A binder for this site on a family 4 glycosyltransferase, from an uncultured Acetatifactor species, has to meet two chemical demands. It must cover exposed hydrophobic side chains, and it must find partners for the charges and backbone groups among them, which lose their water when buried.

The target sequence: MQKHLGGYDRDEESLTVRLKTKNRERVSRYVFVGRIESLKGIELLLRAWKQVEKNQGEDAPKLMVCGMGPMEEWCKDYIEINDLKTVEMRGFVPNGEIRRILAESRALILPTQWYEGFPMAILEAYSVGIPVICSDLGNAGSMVVEGVTGLKFRYDSSEDLAYKISLLEDRPFTVSREMVRQYSASANYLQLMEIYRDAVSRVSGSE

The starting binder, a nanobody: QVQLQESGGGLVQAGGSLRLSCAASGNTSGINQMGWYRQAPGKEREFVAAIILGDFTVYADSVKGRFTISRDNAKNTVYLQMNSLKPEDTAVYYCASDSQRYWGQGTQVTVSS

This is the structural model for those sequences.
Amino acid sequence: MQKHLGGYDRDEESLTVRLKTKNRERVSRYVFVGRIESLKGIELLLRAWKQVEKNQGEDAPKLMVCGMGPMEEWCKDYIEINDLKTVEMRGFVPNGEIRRILAESRALILPTQWYEGFPMAILEAYSVGIPVICSDLGNAGSMVVEGVTGLKFRYDSSEDLAYKISLLEDRPFTVSREMVRQYSASANYLQLMEIYRDAVSRVSGSE
Amino acid sequence: QVQLQESGGGLVQAGGSLRLSCAASGNTSGINQMGWYRQAPGKEREFVAAIILGDFTVYADSVKGRFTISRDNAKNTVYLQMNSLKPEDTAVYYCASDSQRYWGQGTQVTVSS
């Protein structure tokens, strides 16, 4: 059950339901997709989730971590030591399944700690109408429009990330169909421009 | 630290046009998103338009087709061309940059019926 601000269940989730497939019930779930490594921000994310569970108790949302990488054991130890109850380390998830998982979720979290290239995960989230909570860095930060397609947190603050999660729990929103269309129309072009930038860099000898 | 300065607001009759400008100064290297928000009296600030990833434009549904955002990289300036203006476009228009971390002071647009 959603927070008490939703008088009628349909009103709180109307936009998400219109984009979710087959009238499935939306769950209070956040998804990380990516390599489990320091620069992808998994450590900061789990520190933020400790705060989320402390603040919300039995009403805390769930976090699904999709991916593999060198910090998997650190994550498992952190979850156990801090008794985190709402984090699922899912491991590898096939690309075809990621879209379905995102469609059933409240948001993608992209807590990158470095300037990433083209963040395809953001476009996947938008394609199913869910917002992104991302660090305020690089291309990821540039792709997210605050309050419209997602929320941005200060890249070095687990407290700010936990706060943005609480904002979305209080007032869930989705990415409008019109905004999804605008990003979808640009997707192939954006991928081509990334390839072009890489090719120009290699030819000029700069890295 | 970035400073944003809006200009171009004013009073215009319904159906008319205005062009807003937002000049960025200071440490502007690495700015990848610039955009416009607006706030009418008694309402929450709402999104209007943005340029993302340097060159791509996105618009709120209420202004798409009437407003055009563009950028002059040489001048570090973003423009909002507003055509077919309506009284409900009356608001203070704010320029914002990168994670809405930097905001201008705002420029008033008033559309008379």

Both the structures and the binding outcomes here are computed, not measured. Residues are numbered sequentially along each chain, without an antibody scheme. Each step makes one or more swaps in the parent sequence, the best binder so far.

Step 1 puts glutamate in place of Gln33, leucine in place of Val58 and asparagine in place of Gln100. Gln33, in CDR1, hydrogen-bonds to the target backbone at Ser142 and Val144. Val58, in CDR2, rests on target Met179, Gln182 and Tyr183, and Gln100, in CDR3, lies against target Glu146. After these swaps, the binder is predicted to bind far more loosely. It has no reliable placement, and no single swap can be blamed.

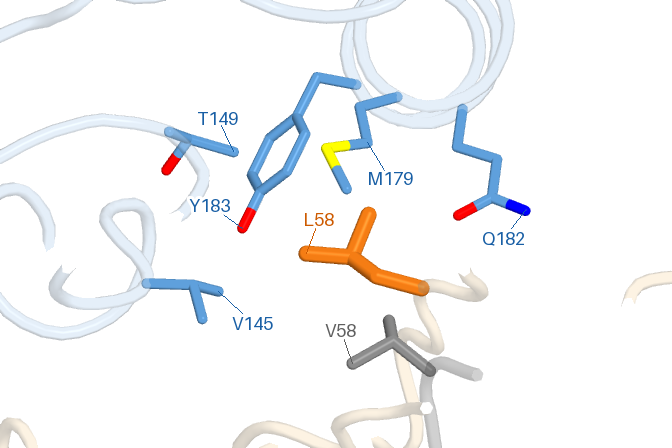
Leucine (orange) in place of Val58 (gray), with target residues in blue, including Met179, Gln182 and Tyr183. The close-ups each come from a single predicted structure, whose polar contacts are dashed; the text follows the consensus of the predictions, so the two can differ.

Step 2 tries phenylalanine in place of Asn32, lysine in place of Phe56 and arginine in place of Tyr59. Asn32 grazes target Asn139 and Ser142, Phe56 covers target Ser186, Tyr189 and Leu190, and the Tyr59 backbone hydrogen-bonds to target Gln182. Predicted engagement of the target wanes sharply. Bringing lysine's charge to a largely nonpolar patch may contribute.

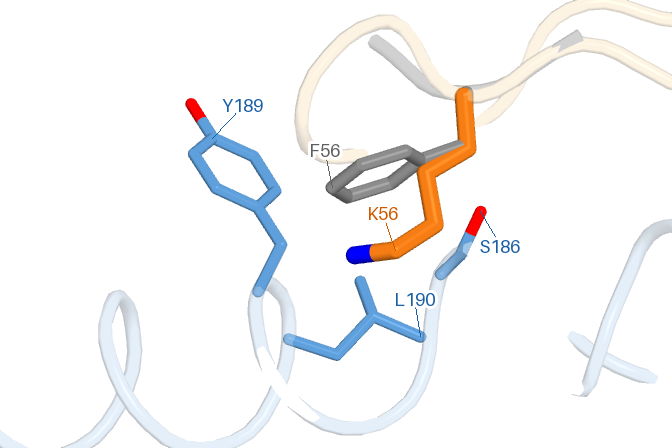
Lysine in place of Phe56, overlaid on the parent pose near target Ser186, Tyr189 and Leu190.

Step 3 sets proline in place of Thr57, a CDR2 residue that only brushes target Gln182. Taken on its own, this swap appears to disfavor modelled binding strongly. So faint a contact hardly explains the result, but proline restricts the backbone and may displace its neighbors.

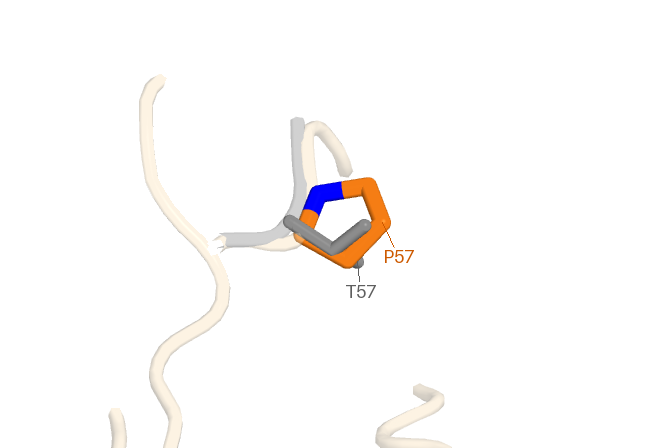
Proline in place of Thr57, overlaid on the parent pose, with no target residue near enough to draw.

Step 4 places tyrosine in place of Gln33, the partner of the target backbone at Ser142 and Val144. The variant's predicted grip loosens greatly. No dependable pose emerges, perhaps because a rigid ring cannot reproduce the hydrogen bonds of a slender amide.

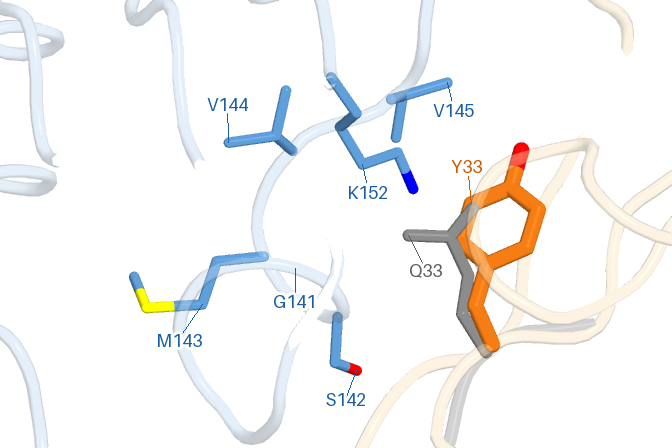
Tyrosine in place of Gln33, overlaid on the parent pose near target Ser142 and Val144.

Step 5 alters CDR2 with leucine in place of Ile52, phenylalanine in place of Leu53 and valine in place of Phe56. Ile52 skims target Ser142, Val145 and Tyr183, Leu53 nestles against target Phe118, Asn139 and Met143, and Phe56 covers the target helix around Leu190. After these swaps, the binder is expected to bind much more loosely. All three positions stay hydrophobic, which suggests that shape matters too.

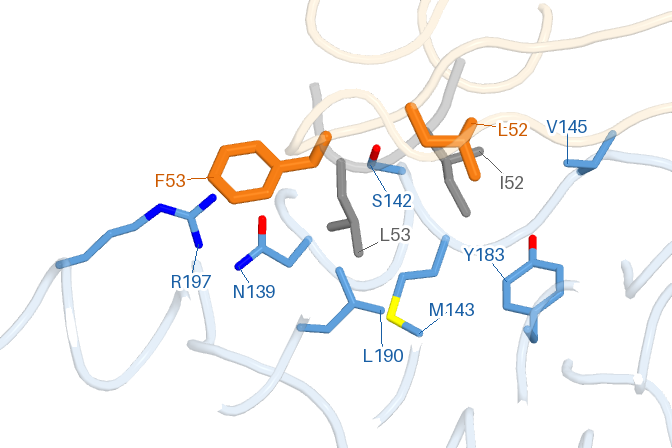
Phenylalanine in place of Leu53 and leucine in place of Ile52, overlaid on the parent pose near target Met143 and Tyr183.

Step 6 tries isoleucine in place of Phe56, whose ring meets target Ser186, Tyr189 and Leu190. Computed engagement wanes steeply. The complex has no settled arrangement, so this particular parent sequence may depend on the ring's broad surface.

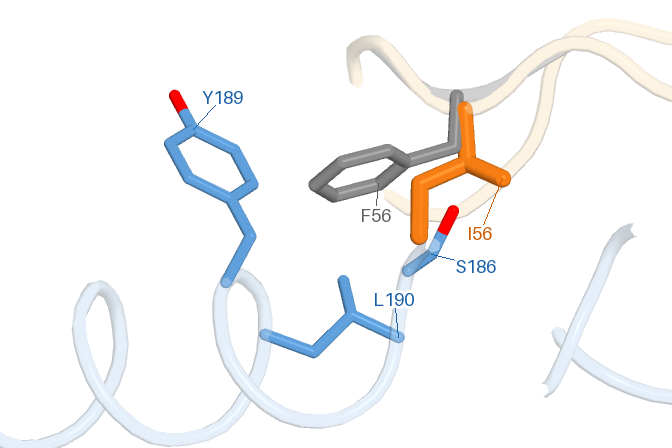
Isoleucine in place of Phe56, overlaid on the parent pose near target Ser186, Tyr189 and Leu190.

Step 7 puts threonine in place of Asp55, valine in place of Gln100 and tyrosine in place of Arg101. Of the old residues, only Gln100 has a steady partner, target Glu146. Taken together, the swaps appear to favor predicted binding, and all three enter the parent sequence.

Val100 meets target Glu146 and Lys152, while Tyr101 lies against target Arg154 and hydrogen-bonds to target Asp160. Binder Asp98 gains hydrogen bonds to target Ser142 and Lys152, though binder Leu53 leaves target Asn139. A neutral ring bearing a hydroxyl plausibly suits this patch of mixed charge, but its share of the gain is not isolated.

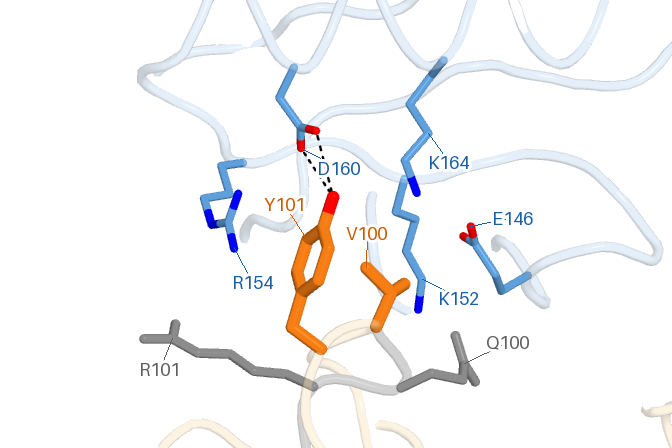
Tyrosine in place of Arg101 and valine in place of Gln100, with target Glu146, Lys152, Arg154 and Asp160.

Step 8 introduces aspartate in place of Asn32, isoleucine in place of Val58 and glutamate in place of Asp98. Asn32 grazes the target around Asn139, Val58 sits on target Met179, Gln182 and Tyr183, and Asp98 bonds to target Ser142 and Lys152. The modelled grip loosens greatly. Although each swap is conservative, added charge or bulk may upset a close fit.

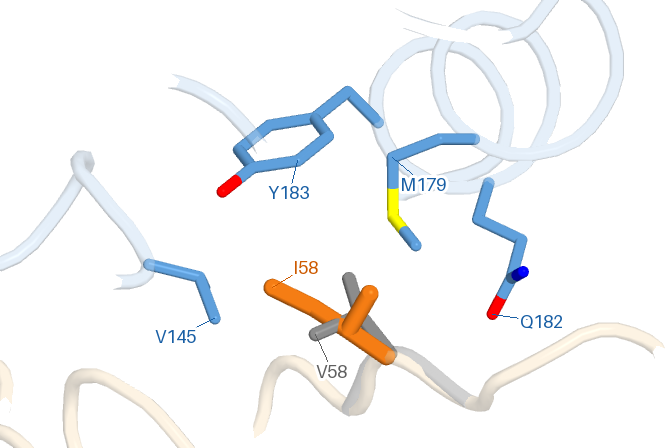
Isoleucine in place of Val58, overlaid on the parent pose near target Met179, Gln182 and Tyr183.

Step 9 uses glycine in place of both Asn32 and Gln33, and glutamate in place of Thr57. Gln33 holds the target backbone, whereas the other two make only glancing contact. After these swaps, the binder is predicted to bind far more loosely. Glycine cannot supply the amide's hydrogen bonds, and two in a row may leave CDR1 too flexible.

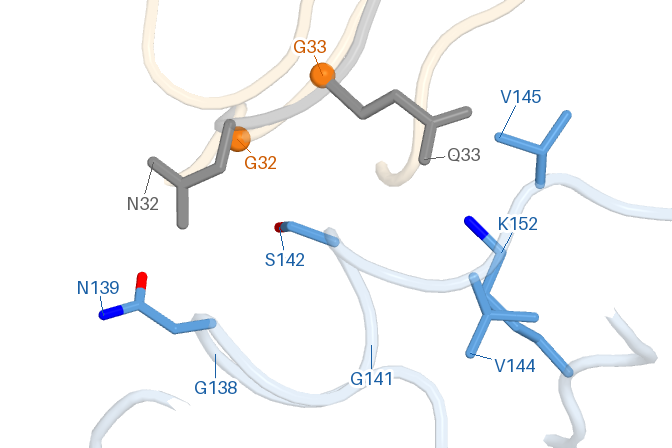
Glycines in place of Asn32 and Gln33, overlaid on the parent pose near target Asn139, Ser142 and Val144.

Step 10 puts asparagine in place of Val58, which contacts target Met179, Gln182 and Tyr183. Predicted engagement wanes sharply. The side chains are similar in size, so the likely cost is burying a polar amide against methionine and an aromatic ring.

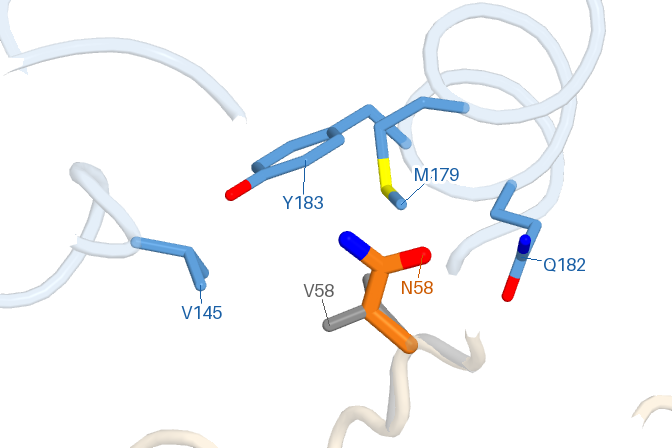
Asparagine in place of Val58, overlaid on the parent pose near target Val145, Met179 and Tyr183.

Step 11 combines glycine in place of Asn32, arginine in place of Gln33 and leucine in place of Tyr59. Asn32 touches the target lightly, Gln33 bonds to target Ser142 and Val144, and the Tyr59 backbone bonds to target Gln182. Taken together, the swaps appear to disfavor computed binding heavily. Arginine may be too long for glutamine's role, but there is no trustworthy pose to confirm this.

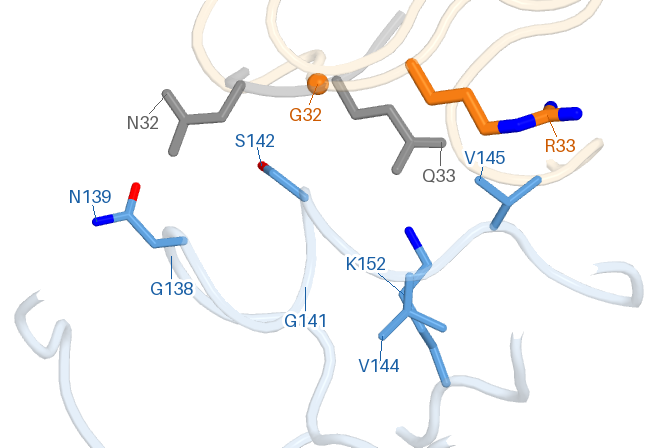
Arginine in place of Gln33 and glycine in place of Asn32, with target Ser142, Val144 and Lys152.

Step 12 sets glycine in place of Phe56, leucine in place of Val58 and alanine in place of Tyr59. Phe56 now rests on target Met143, Tyr183 and Ser186, and the other two meet the target helix around Gln182. The predicted grip loosens drastically. Removing two rings while enlarging the residue between them probably reshapes too much of the binding face.

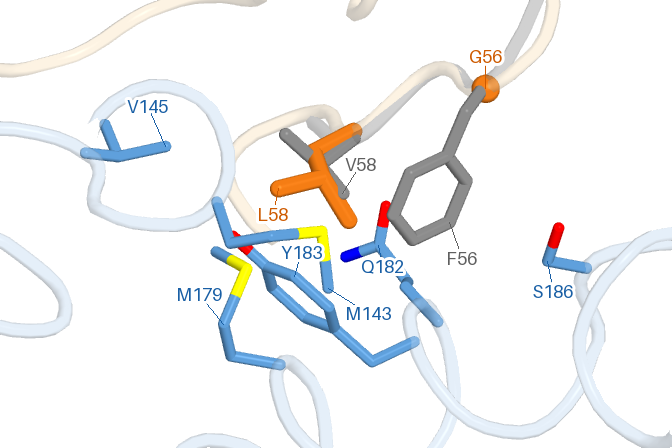
Leucine in place of Val58 and glycine in place of Phe56, overlaid on the parent pose near target Met179, Tyr183 and Ser186.

Step 13 tries isoleucine in place of Phe56, serine in place of Thr57 and arginine in place of Ser99. Phe56 covers target Met143, Tyr183 and Ser186, Thr57 brushes target Gln182, and Ser99 has no steady partner. After these swaps, the binder is predicted to bind far tighter, and the variant becomes the parent sequence.

Ile56 retains only target Ser186, Ser57 still brushes target Gln182, and Arg99 just reaches target Asp136, so their own contacts do not explain the gain. Elsewhere, binder Ile52 picks up target Met143, binder Val100 trades target Glu146 for Asp136 and Arg154, and binder Asp98 loses its backbone bond to target Lys152. The contrast with step 6 suggests that isoleucine's effect depends on the surrounding sequence.

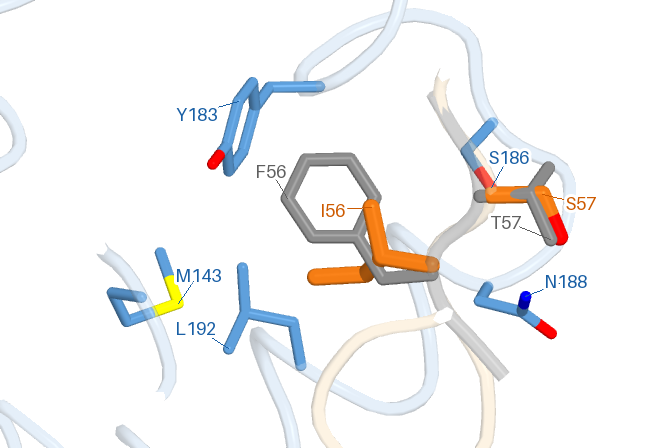
Isoleucine in place of Phe56 and serine in place of Thr57, with the old binder overlaid on the new pose near target Met143, Tyr183 and Ser186.

Step 14 puts histidine in place of Thr55, glutamine in place of Ile56 and aspartate in place of Tyr101. Thr55 grazes target Ser186 and Ile56 presses against it, while Tyr101 contacts target Arg154, Asp160 and Lys164. Modelled engagement wanes steeply. Aspartate lacks the ring and may be repelled by target Asp160, though the other swaps could also contribute.

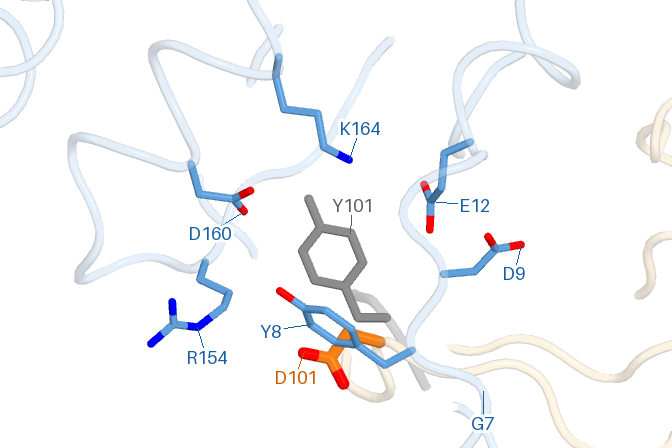
Aspartate in place of Tyr101, overlaid on the parent pose near target Arg154, Asp160 and Lys164.

Step 15 introduces tryptophan in place of Tyr59, aspartate in place of Ser97 and glutamate in place of Tyr101. Tyr59 and Tyr101 hydrogen-bond to target Gln182 and Asp160 respectively, and Ser97 skims target Lys152. Taken together, the swaps appear to disfavor predicted binding strongly.

The binder shifts. Trp59 keeps the backbone bond and leans on target Gln182, but neither new acid finds a steady partner. Binder Val58, Asp98 and Val100 let go of target Gln182, Ser142 and Arg154 respectively, consistent with CDR3 losing an anchor.

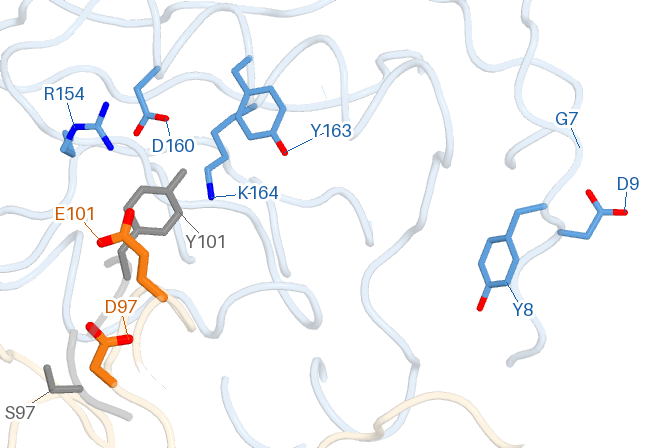
Glutamate in place of Tyr101 and aspartate in place of Ser97, with target Arg154, Asp160 and Lys164.

Step 16 tries asparagine in place of Asp98, which hydrogen-bonds to target Ser142. The predicted grip tightens, and the swap joins the parent sequence. Asn98 settles against target Gly141. Binder Asn32 and Leu53 gain backbone hydrogen bonds with target Ser142, and binder Gln33 gains a bond to target Lys152, while binder Ile52 and Val58 lose target Met143 and Tyr183 respectively. A neutral amide is probably cheaper to bury here than a carboxylate.

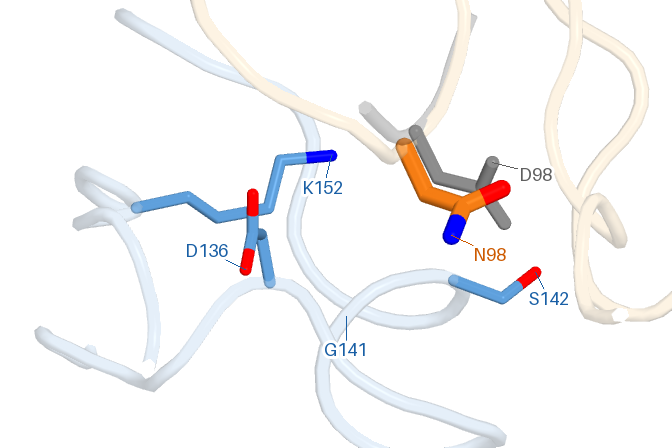
Asparagine in place of Asp98, with target Asp136, Gly141, Ser142 and Lys152.

Step 17 puts phenylalanine back in place of Ile56, which now touches target Ser186 and Leu190. After this swap, the binder is expected to bind about as before, and the parent sequence keeps isoleucine. The ring and binder Val58 both gain target Tyr183, but the two new backbone bonds to target Ser142 disappear, so the changes may cancel.

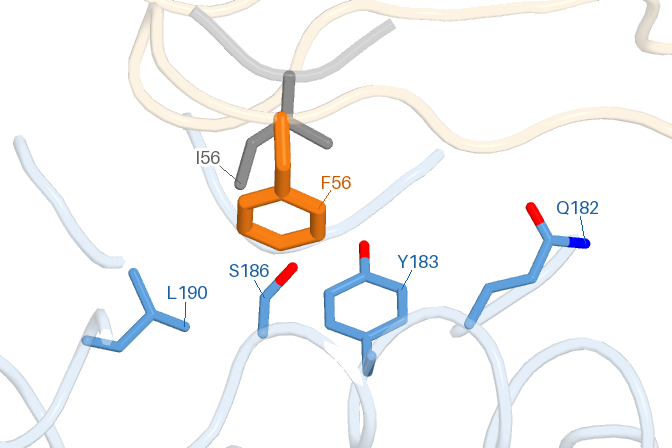
Phenylalanine in place of Ile56, with target Tyr183, Ser186 and Leu190.

Step 18 combines alanine in place of Ile52, arginine in place of Tyr59 and tyrosine in place of Asn98. Ile52 rests on target Ser142 and Tyr183, the Tyr59 backbone bonds to target Gln182, and Asn98 abuts target Gly141. Predicted engagement wanes sharply. No reliable pose remains; alanine may leave a cavity, or tyrosine may crowd the target backbone.

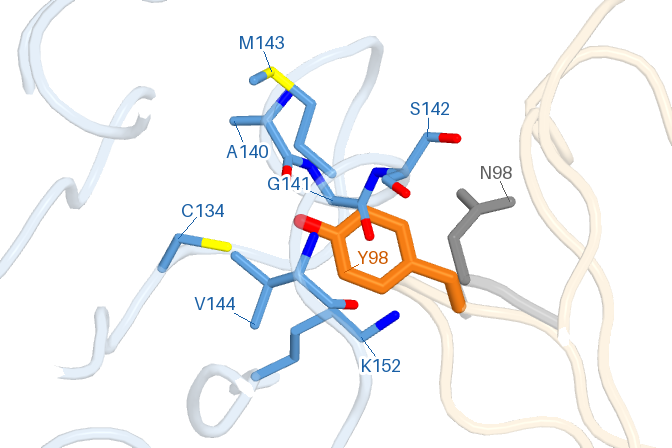
Tyrosine in place of Asn98, overlaid on the parent pose near target Gly141, Ser142 and Lys152.

The best design comes from step 16 and is predicted to bind far better than the start, with a confidently modelled interface. It carries Thr55, Ile56, Ser57, Asn98, Arg99, Val100 and Tyr101.

Its sequence: QVQLQESGGGLVQAGGSLRLSCAASGNTSGINQMGWYRQAPGKEREFVAAIILGTISVYADSVKGRFTISRDNAKNTVYLQMNSLKPEDTAVYYCASNRVYYWGQGTQVTVSS

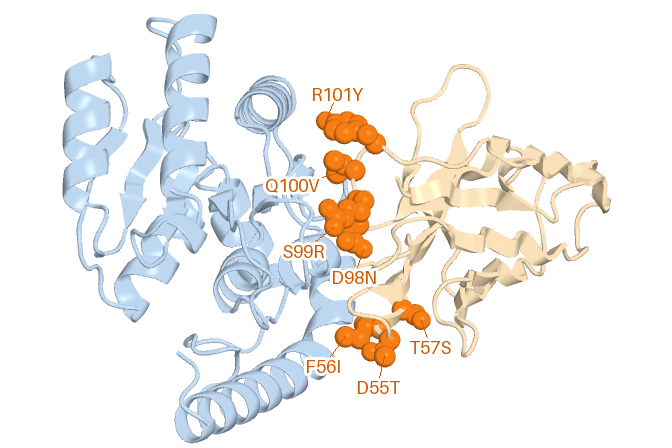
The whole final complex, with the target pale blue, the binder pale orange and side chains that differ from the start as orange spheres.

For this target, the predictions favor a neutral polar center: binder Gln33 bonding to the target backbone at Ser142 and Val144, and asparagine over aspartate at binder position 98. Beside it they favor hydrophobic side chains in CDR2, with Ile52, Leu53 and Val58 together covering target Phe118, Met143, Met179 and Tyr183. Binder position 56 accepts isoleucine or phenylalanine in the final design, although the starting design does not tolerate isoleucine. In CDR3, the favored pair is Val100 and Tyr101, spread over target Lys152, Arg154 and Asp160, though neither is tested alone. Binder framework residues add support, Phe47 against target Val145 and Val148, and Glu44 and Lys64 in salt bridges with target Arg171 and Glu178.

The single swaps argue against tyrosine at binder position 33, proline at 57 and a polar amide at 58. With less certainty, the combined swaps also argue against an acid at 101, a larger side chain at 58, and a polar or very small residue at 56.